# Nanobody mutations against an MpsC domain-containing protein

The target is the Na+-translocating membrane potential-generating system MpsC domain-containing protein from Thermoleophilia.

Target sequence: MAAMPERTTSDPHGALRAAVSTAIVQAMAKLYGRGPTKAKTYFNDEYVFTVLEGGLTPNEERLVEAGEERLVRQYRLRFQEVVAGELTSAVEQVTGRKVLTYHSQLLFHPSRLFEIFLLDGPPGA

Starting nanobody, numbered sequentially along the chain: EVQLVESGGGVVQPGGSLRLSCVASRITFSSLNMAWYRQTPGNQRDWLATIVNNGAIDYADSVKGRFTVSRDNAKNTVYLQMNSLRPEDTALYYCRDLTYDYWGQGTLVTVSS

Computed backbone of the complex, before any changes:
């Protein structure tokens, strides 16, 4: 059984995955005024999955410190619905595919933001 | 439907150079993410290089430093400049559209004395 895949220079899609991560980080920074500090993108068939770390705004960090994680999660969910087009357009431009559906989920313990895109076909075969 | 046509293959001595071209038609080339592969008889196709539509590039370790990929969107063309060629570089070379998984027919490179 193969070990969990890691991104290497022998991977035909490594540069593309990095480009997707960069596009998402830049879009997030523009939308929130503060971007994630780490990003990693995975492809599985028509799915694109990006895991982000960092990037909570100062007021969100203050709410988390006060025990209001649920409120921050709901705010992020609602806001991502409002601005979904910015994220989906960024992914569409880099991959050359259309995004059919998009979901963003903030989770804690540890803090991670998951960006999930279903494309109209694989971004890289 | 995309058509990809490679050219520039031929016979060259060890240490020599060749430049391969891959012309794409029937598609908006500037949006394509392109790659080069090669294949020897009885083996799977080996990935060599990728060039993303925004210009980002990556290489397989086996060719890094000797091969250079580039693109000219005005000519719908991706290139592979191959330097310091070795007999083990003898193969059929393919370009591939990574997005829609189209392949060219290949161009043969033979490196021999």
């Amino acid at each position: 059984m193969a070990a969990m895949p890691e991104r290497t220079t022998s991977d035909p899609h490594g540069a593309l995955r990095a480009a997707v991560s960069t596009a998402i980080v830049q879009a997030m920074a523009k939308l929130y005024g503060r971007g994630p500090t780490k990003a990693k993108t995975y492809f599985n068939d028509e799915y694109v999955f990006t895991v982000l770390e960092g990037g909570l705004t100062p007021n969100e960090e203050r709410l988390v410190e006060a025990g209001e994680e649920r409120l921050v999660r709901q705010y992020r969910l609602r806001f991502q619905e409002v601005v979904a087009g910015e994220l989906t357009s960024a992914v569409e431009q880099v991959t050359g595919r259309k995004v059919l559906t998009y979901h963003s989920q903030l989770l804690f313990h540890p803090s991670r933001l998951f960006e999930i895109f279903l494309l109209d076909g694989p971004p890289g075969a | 439907e995309v058509q990809l046509v490679e050219s520039g293959g031929g016979v060259v001595q060890p240490g020599g150079s060749l430049r391969l071209s891959c012309v794409a038609s029937r598609i908006t080339f500037s949006s394509l993410n392109m790659a080069w592969y090669r294949q020897t008889p009885g083996n799977q196709r080996d990935w060599l290089a990728t060039i993303v539509n925004n210009g980002a590039i990556d290489y397989a370790d086996s060719v890094k430093g000797r091969f250079t990929v580039s693109r000219d969107n005005a000519k719908n063309t991706v290139y592979l400049q191959m330097n310091s060629l070795r007999p083990e570089d003898t193969a059929l070379y393919y370009c591939r559209d990574l997005t829609y998984d189209y392949w060219g027919q290949g161009t043969l490179v033979t490196v021999s004395s």

All structures and outcomes described here are computed predictions, not measurements.

## 1. Mutant Y100E

Y100E seems, in the model, to enhance affinity. In the binder's CDR3, Tyr100 hydrogen-bonds to the backbone of target Gly96 and packs against target Arg97. Glu100 keeps no stable contact, and binder Leu98 also loses its packing on target His13. These losses do not explain the gain, although an acidic group near Arg97 could be electrostatically favorable. This mutant becomes the current lead.

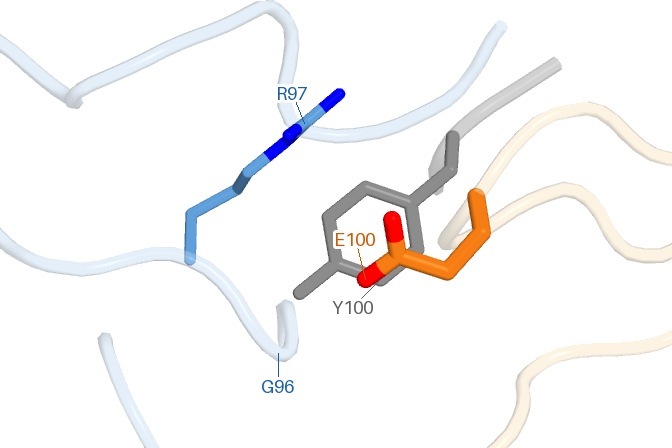
Y100E beside target Gly96 and Arg97, with the old side chain in gray, the new one in orange and target residues in blue. Here and below, any dashes link polar atoms that lie close in one sampled model; the discussion ignores those that don't recur across predictions.

## 2. Mutant F29S

F29S is predicted to lower affinity sharply. Binder Phe29, in CDR1, has no steady contact with the target, yet with serine there the complex cannot be modelled with confidence. A phenylalanine at this position commonly anchors the loop against the nanobody core, so the damage may be indirect. The current lead stays.

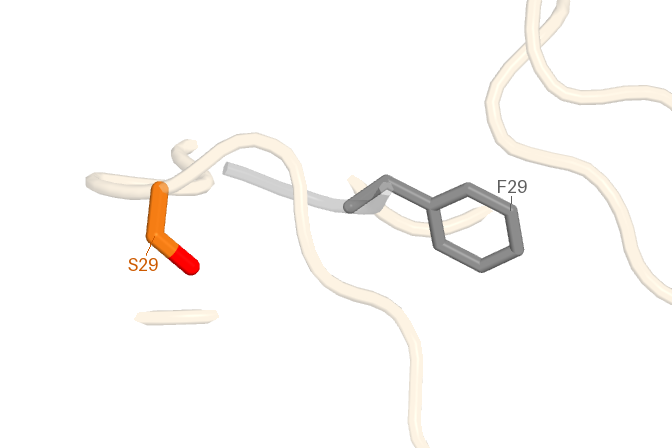
F29S laid onto the earlier pose, with no target residue close enough to be drawn.

## 3. Mutant R96F

Engineered into the current lead, the R96F mutation greatly loosens predicted binding. Arg96, at the base of the binder's CDR3, packs against Ala125, the target's last residue, whereas the mutant has no reliable pose. A flexible, positive side chain plausibly suits a chain end and its carboxylate better than a rigid, neutral ring does. The mutation is dropped.

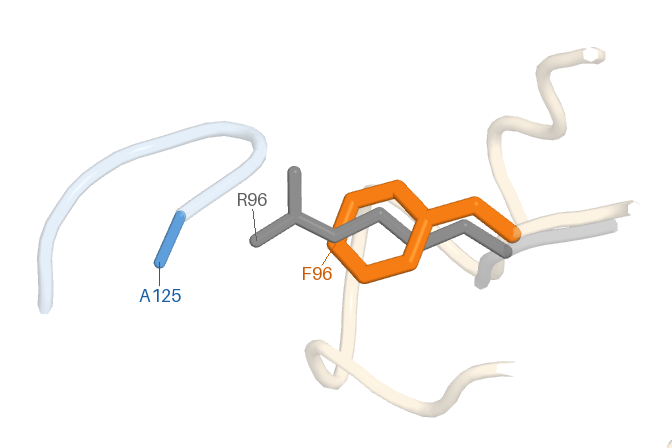
R96F next to target Ala125.

## 4. Mutant T50F/V52F

Within the binder, the paired T50F and V52F changes markedly decrease computed affinity. In CDR2, Thr50 hydrogen-bonds to the backbone of target Pro12, and Val52 packs on target Ala15 and Leu16. With two phenylalanines, no convincing arrangement emerges. Loss of the hydroxyl and crowding at the start of the target helix are both possible causes, and this mutant cannot separate them. Neither change is kept.

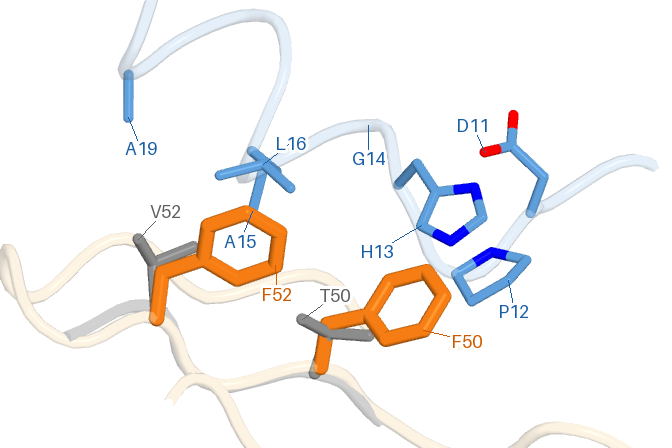
T50F and V52F laid onto the earlier pose, near target Asp11 to Leu16 and Ala19.

## 5. Mutant D58E

Against the target, the D58E form is predicted to perform worse than the current lead. Binder Asp58, in CDR2, only grazes target Ala15. The longer Glu58 packs on target Gly14 and hydrogen-bonds to the Ala15 backbone. The added contacts do not account for the decline, though confining a flexible, charged side chain may cost more than they return. Asp58 is retained.

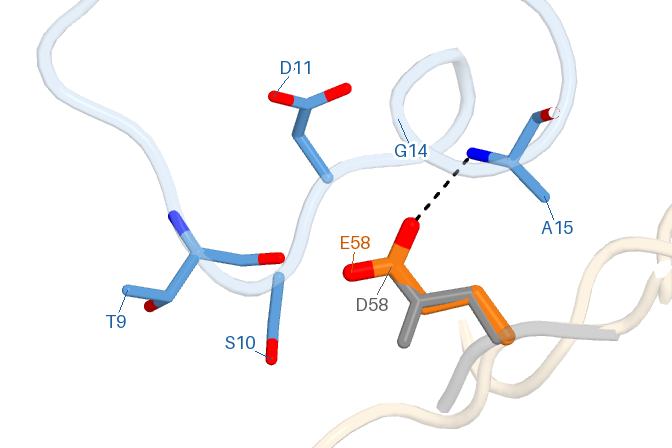
D58E near target Thr9, Ser10, Asp11, Gly14 and Ala15.

## 6. Mutant N54D

N54D seems to diminish modelled affinity severely. Asn54, in the binder's CDR2, just brushes target Ala19, and the aspartate mutant has no dependable placement. Aspartate has nearly the same shape but adds a charge and lacks the amide hydrogen-bond donor. That amide may help shape the loop, since its slight target contact explains little. The current lead is unchanged.

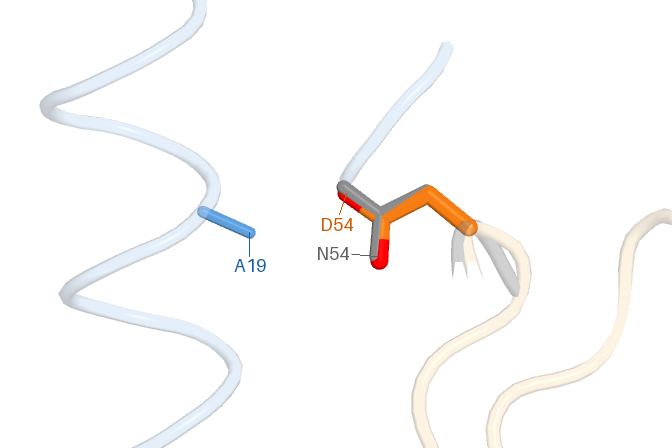
N54D laid onto the earlier pose, beside target Ala19.

## 7. Mutant R96K/L98M

Together, R96K and L98M keep predicted affinity about the same. In the binder's CDR3, Lys96 hydrogen-bonds to the backbone of target Ala125, the residue on which Arg96 packs. Met98 preserves the main-chain hydrogen bond from Leu98 to Ala125 and adds packing on target Pro12 and His13. Keeping a positive charge at 96 and an aliphatic chain at 98 may explain the tolerance. The pair is not carried forward.

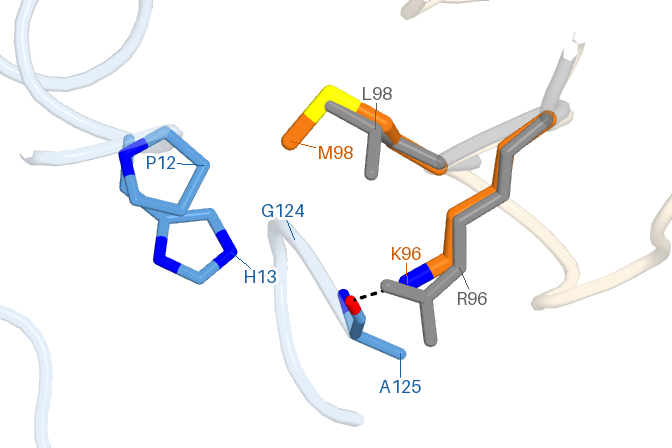
R96K and L98M with target Pro12, His13, Gly124 and Ala125.

## 8. Mutant D58T/Y59G

Introduced into the current lead, D58T and Y59G substantially weaken predicted binding. At the end of the binder's CDR2, Asp58 lightly touches target Ala15 and Tyr59 has no lasting contact. The double mutant yields no trustworthy complex. Glycine could loosen this strand, or threonine could be a poor substitute for aspartate, but neither effect is isolated. Both mutations are discarded.

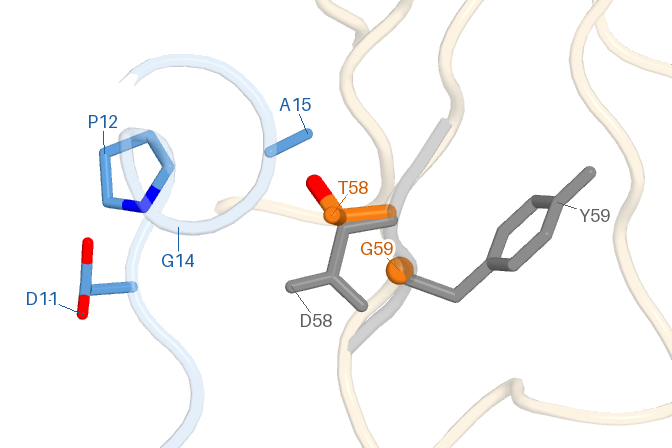
D58T and Y59G laid onto the earlier pose, near target Asp11, Pro12, Gly14 and Ala15.

## 9. Mutant F29K

Within the binder, the F29K change steeply decreases expected affinity. As with serine, replacing CDR1 Phe29 leaves the docking uncertain, even though the ring has no steady hold on the target. A small polar residue and a long charged one give the same result, which supports a structural role for the hydrophobic ring. Phe29 stays.

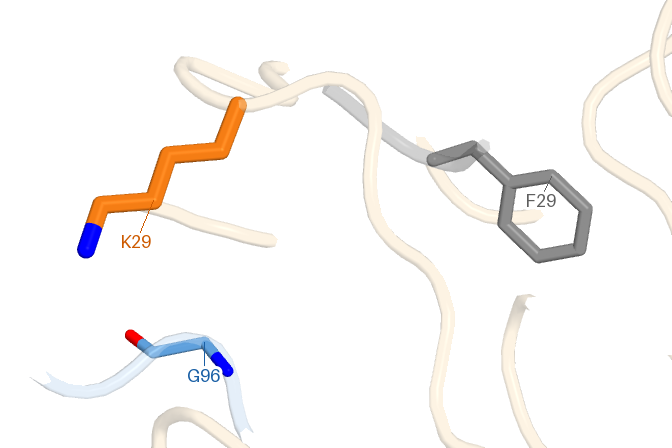
F29K laid onto the earlier pose, with target Gly96.

## 10. Mutant T50Y

The T50Y form performs far worse than the current lead in the prediction. Binder Thr50 hydrogen-bonds to the backbone of target Pro12, while the tyrosine mutant finds no credible pose. Tyrosine also carries a hydroxyl, but holds it much farther from the main chain. Together with T50F/V52F, this suggests that CDR2 position 50 has little room for a ring. The mutation is not adopted.

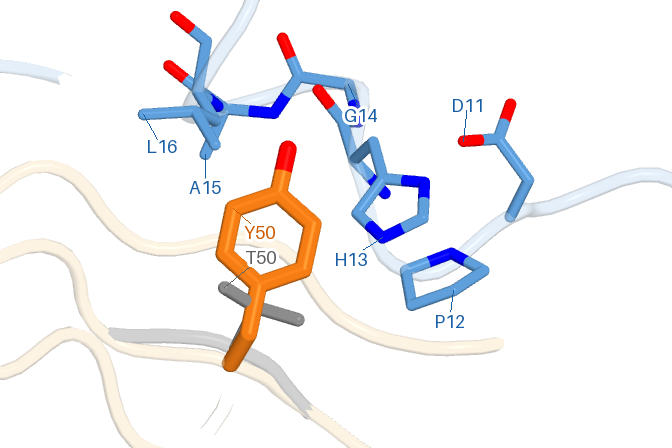
T50Y laid onto the earlier pose, facing target Asp11 to Leu16.

## 11. Mutant N54Q

N54Q appears to diminish computed affinity greatly. The faint contact between binder Asn54 and target Ala19 gives way to a complex with no well-defined pose. Glutamine keeps the amide but extends it by one carbon. Given the similar result with aspartate, this CDR2 turn may depend on both the length and the chemistry of asparagine, which is retained.

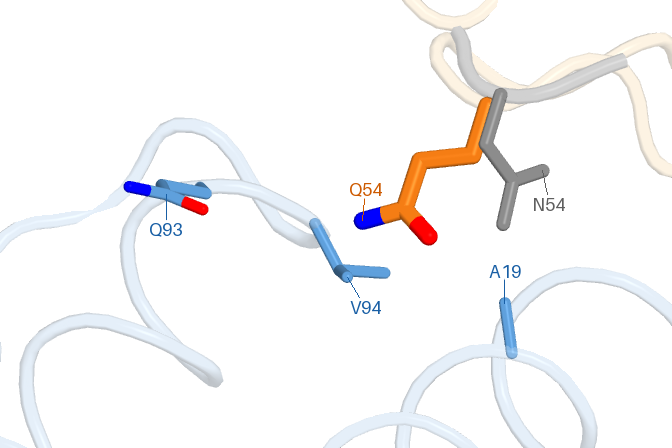
N54Q laid onto the earlier pose, near target Ala19, Gln93 and Val94.

## 12. Mutant Y59M/L98F

Combined, Y59M and L98F lower predicted affinity by a wide margin. Binder Tyr59 has no steady target contact, while Leu98 pairs its backbone with that of target Ala125. The mutant cannot be placed reliably. A rigid ring at 98 may fit less readily than leucine or methionine, although a contribution from Met59 cannot be excluded. The current lead stands.

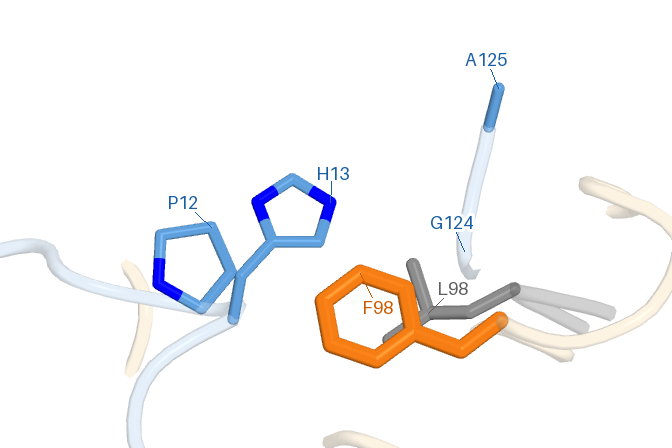
L98F with target Pro12, His13, Gly124 and Ala125.

## 13. Mutant A56H/D101Y

Built into the current lead, A56H and D101Y strongly loosen modelled binding. Binder Ala56, in CDR2, skims target Ala15, and Asp101, in CDR3, packs on target Ala125. With both enlarged, the binding mode is unresolved. Either ring could crowd the edge of the interface, so neither can be singled out. The pair is set aside.

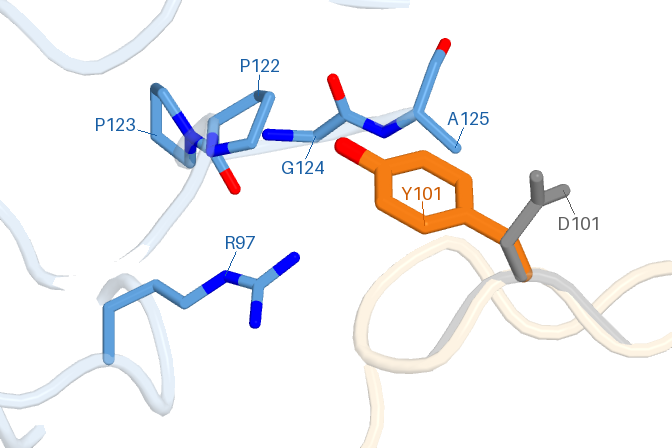
D101Y laid onto the earlier pose, near target Arg97 and Pro122 to Ala125.

## 14. Mutant Y59S/D101T

Within the binder, the Y59S and D101T changes increase predicted affinity. Ser59, like the tyrosine it replaces, makes no stable target contact, and Thr101 only grazes target Ala125, on which Asp101 packs. Nearby CDR3 contacts shift: Leu98 regains target His13, Thr99 trades packing on target Gly96 for Arg97, and Arg96 no longer packs on Ala125.

Removing a negative charge near the target's terminal carboxylate may help, but the benefit cannot be assigned to either mutation. The result does show that Tyr59 is replaceable in this setting. The mutant, which also carries Y100E, becomes the current lead.

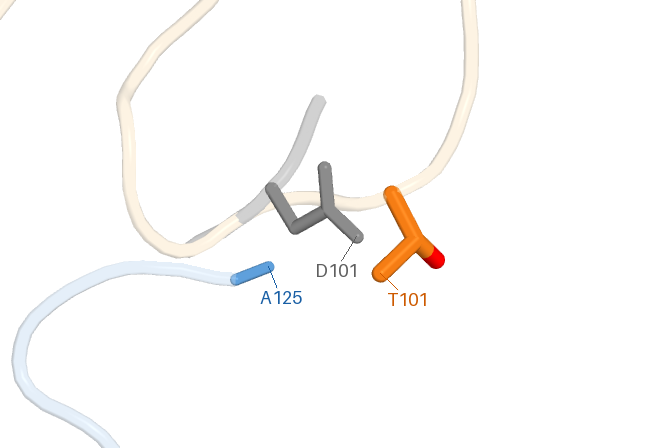
D101T beside target Ala125, with the old binder laid onto the new pose.

## 15. Mutant T99V

Against the target, the T99V form is expected to perform much worse than the current lead. Binder Thr99, in CDR3, packs on target Arg97, whereas Val99 makes only glancing contact with target Thr95, Arg97, Pro123 and Ala125. Valine matches threonine in shape but swaps its hydroxyl for a methyl, suggesting that this site prefers a side chain with a polar group. Valine is not kept.

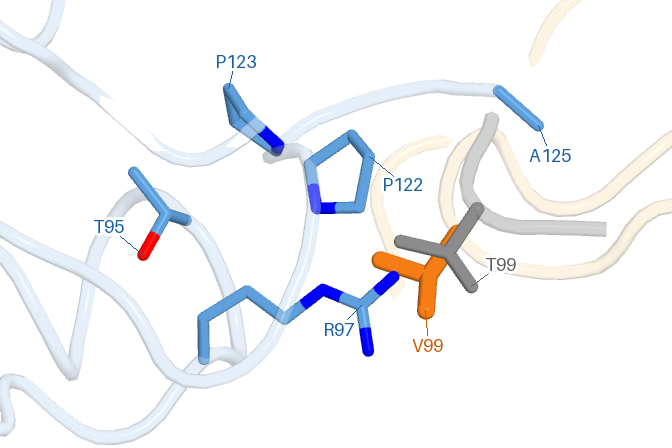
T99V among target Thr95, Arg97, Pro122, Pro123 and Ala125.

## 16. Mutant T101F

T101F seems to reduce modelled affinity drastically. Binder Thr101 sits lightly against target Ala125, and phenylalanine leaves the complex without a confident geometry. This single mutation echoes the double mutant containing D101Y, and suggests that an aromatic ring at this CDR3 position interferes with the target's C-terminal tail. Thr101 remains.

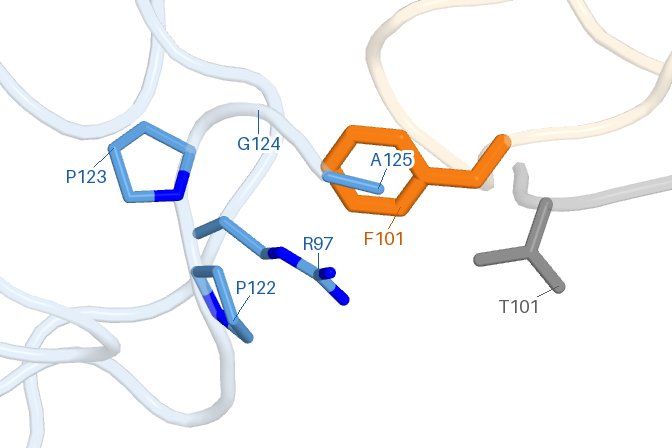
T101F laid onto the earlier pose, near target Arg97 and Pro122 to Ala125.

## 17. Mutant T99K

T99K raises predicted affinity by a large margin. Binder Lys99 packs on target Arg97 just as Thr99 does, so that contact alone does not explain the gain. Lysine's hydrocarbon stem could lie along the arginine while its amine reaches toward solvent or the target's terminal carboxylate, though no such salt bridge is established. A polar tip also fits the contrast with valine. This mutant becomes the current lead.

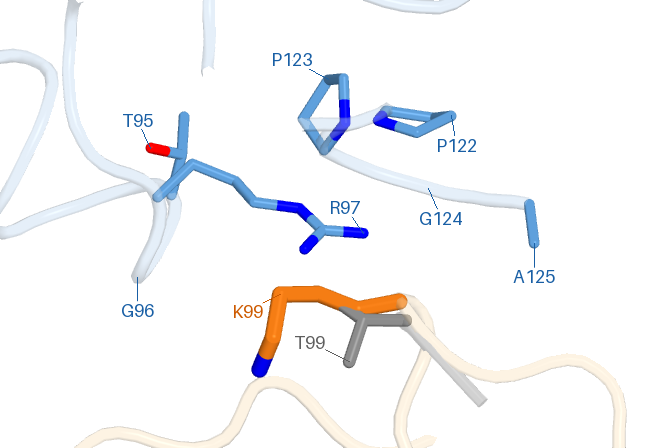
T99K among target Thr95 to Arg97 and Pro122 to Ala125.

## 18. Mutant N33S

Engineered into the current lead, the N33S mutation sharply loosens predicted binding. Asn33, in the binder's CDR1, hydrogen-bonds to the backbone of target Val94. Ser33 loses this bond and merely brushes target Leu16, probably because it is too short to span the gap. Asn33 is retained.

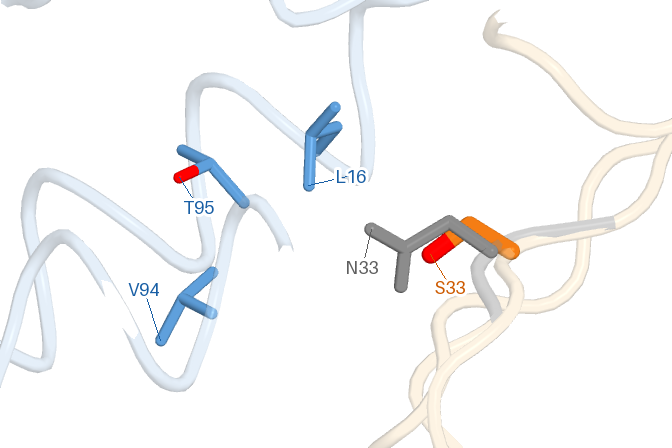
N33S near target Leu16, Val94 and Thr95.

## Final design and the target's preferences

The best design overall carries Y59S, T99K, Y100E and D101T. It has a confidently modelled interface and is predicted to bind far better than the starting nanobody.

Final sequence: EVQLVESGGGVVQPGGSLRLSCVASRITFSSLNMAWYRQTPGNQRDWLATIVNNGAIDSADSVKGRFTVSRDNAKNTVYLQMNSLRPEDTALYYCRDLKETYWGQGTLVTVSS

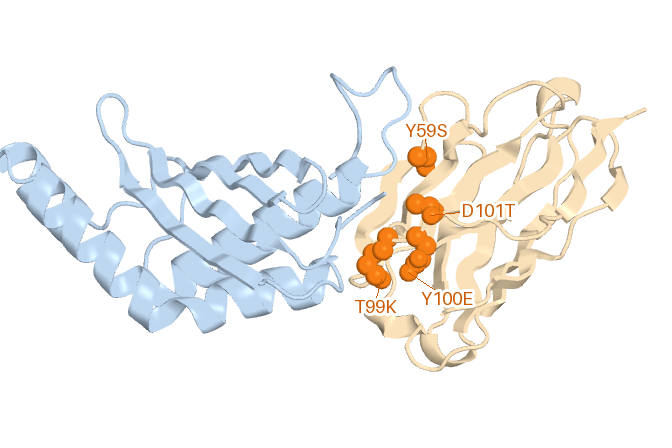
The final complex, with the target in pale blue, the binder in pale orange and the side chains that differ from the start as orange spheres.

The predictions favor compact polar side chains that reach the target's backbone: binder Asn33 to target Val94, Asn53 to Gln93 and Val94, and Thr50 to Pro12. Packing surrounds these bonds, with binder Val52 on target Ala15 and Leu16, framework Trp47 on Ser10 to Pro12, and framework Asp61 on Thr8. The roles of Trp47, Asn53 and Asp61 are inferred from contacts alone.

In CDR3, the models favor an aliphatic residue at 98, where leucine packs on target His13 and Leu16 and pairs its backbone with Ala125. They also favor a positive residue at 96, lysine at 99 against target Arg97, glutamate over tyrosine at 100 and a small residue at 101.

The changes to avoid, on these predictions, are aromatic rings at binder positions 50, 96 and 101, serine at 33, valine at 99 and glutamate at 58. Rings at 52, 56 and 98 are suspect, but appear only in double mutants. Binder Phe29 and Asn54 are best preserved despite having little or no contact with the target.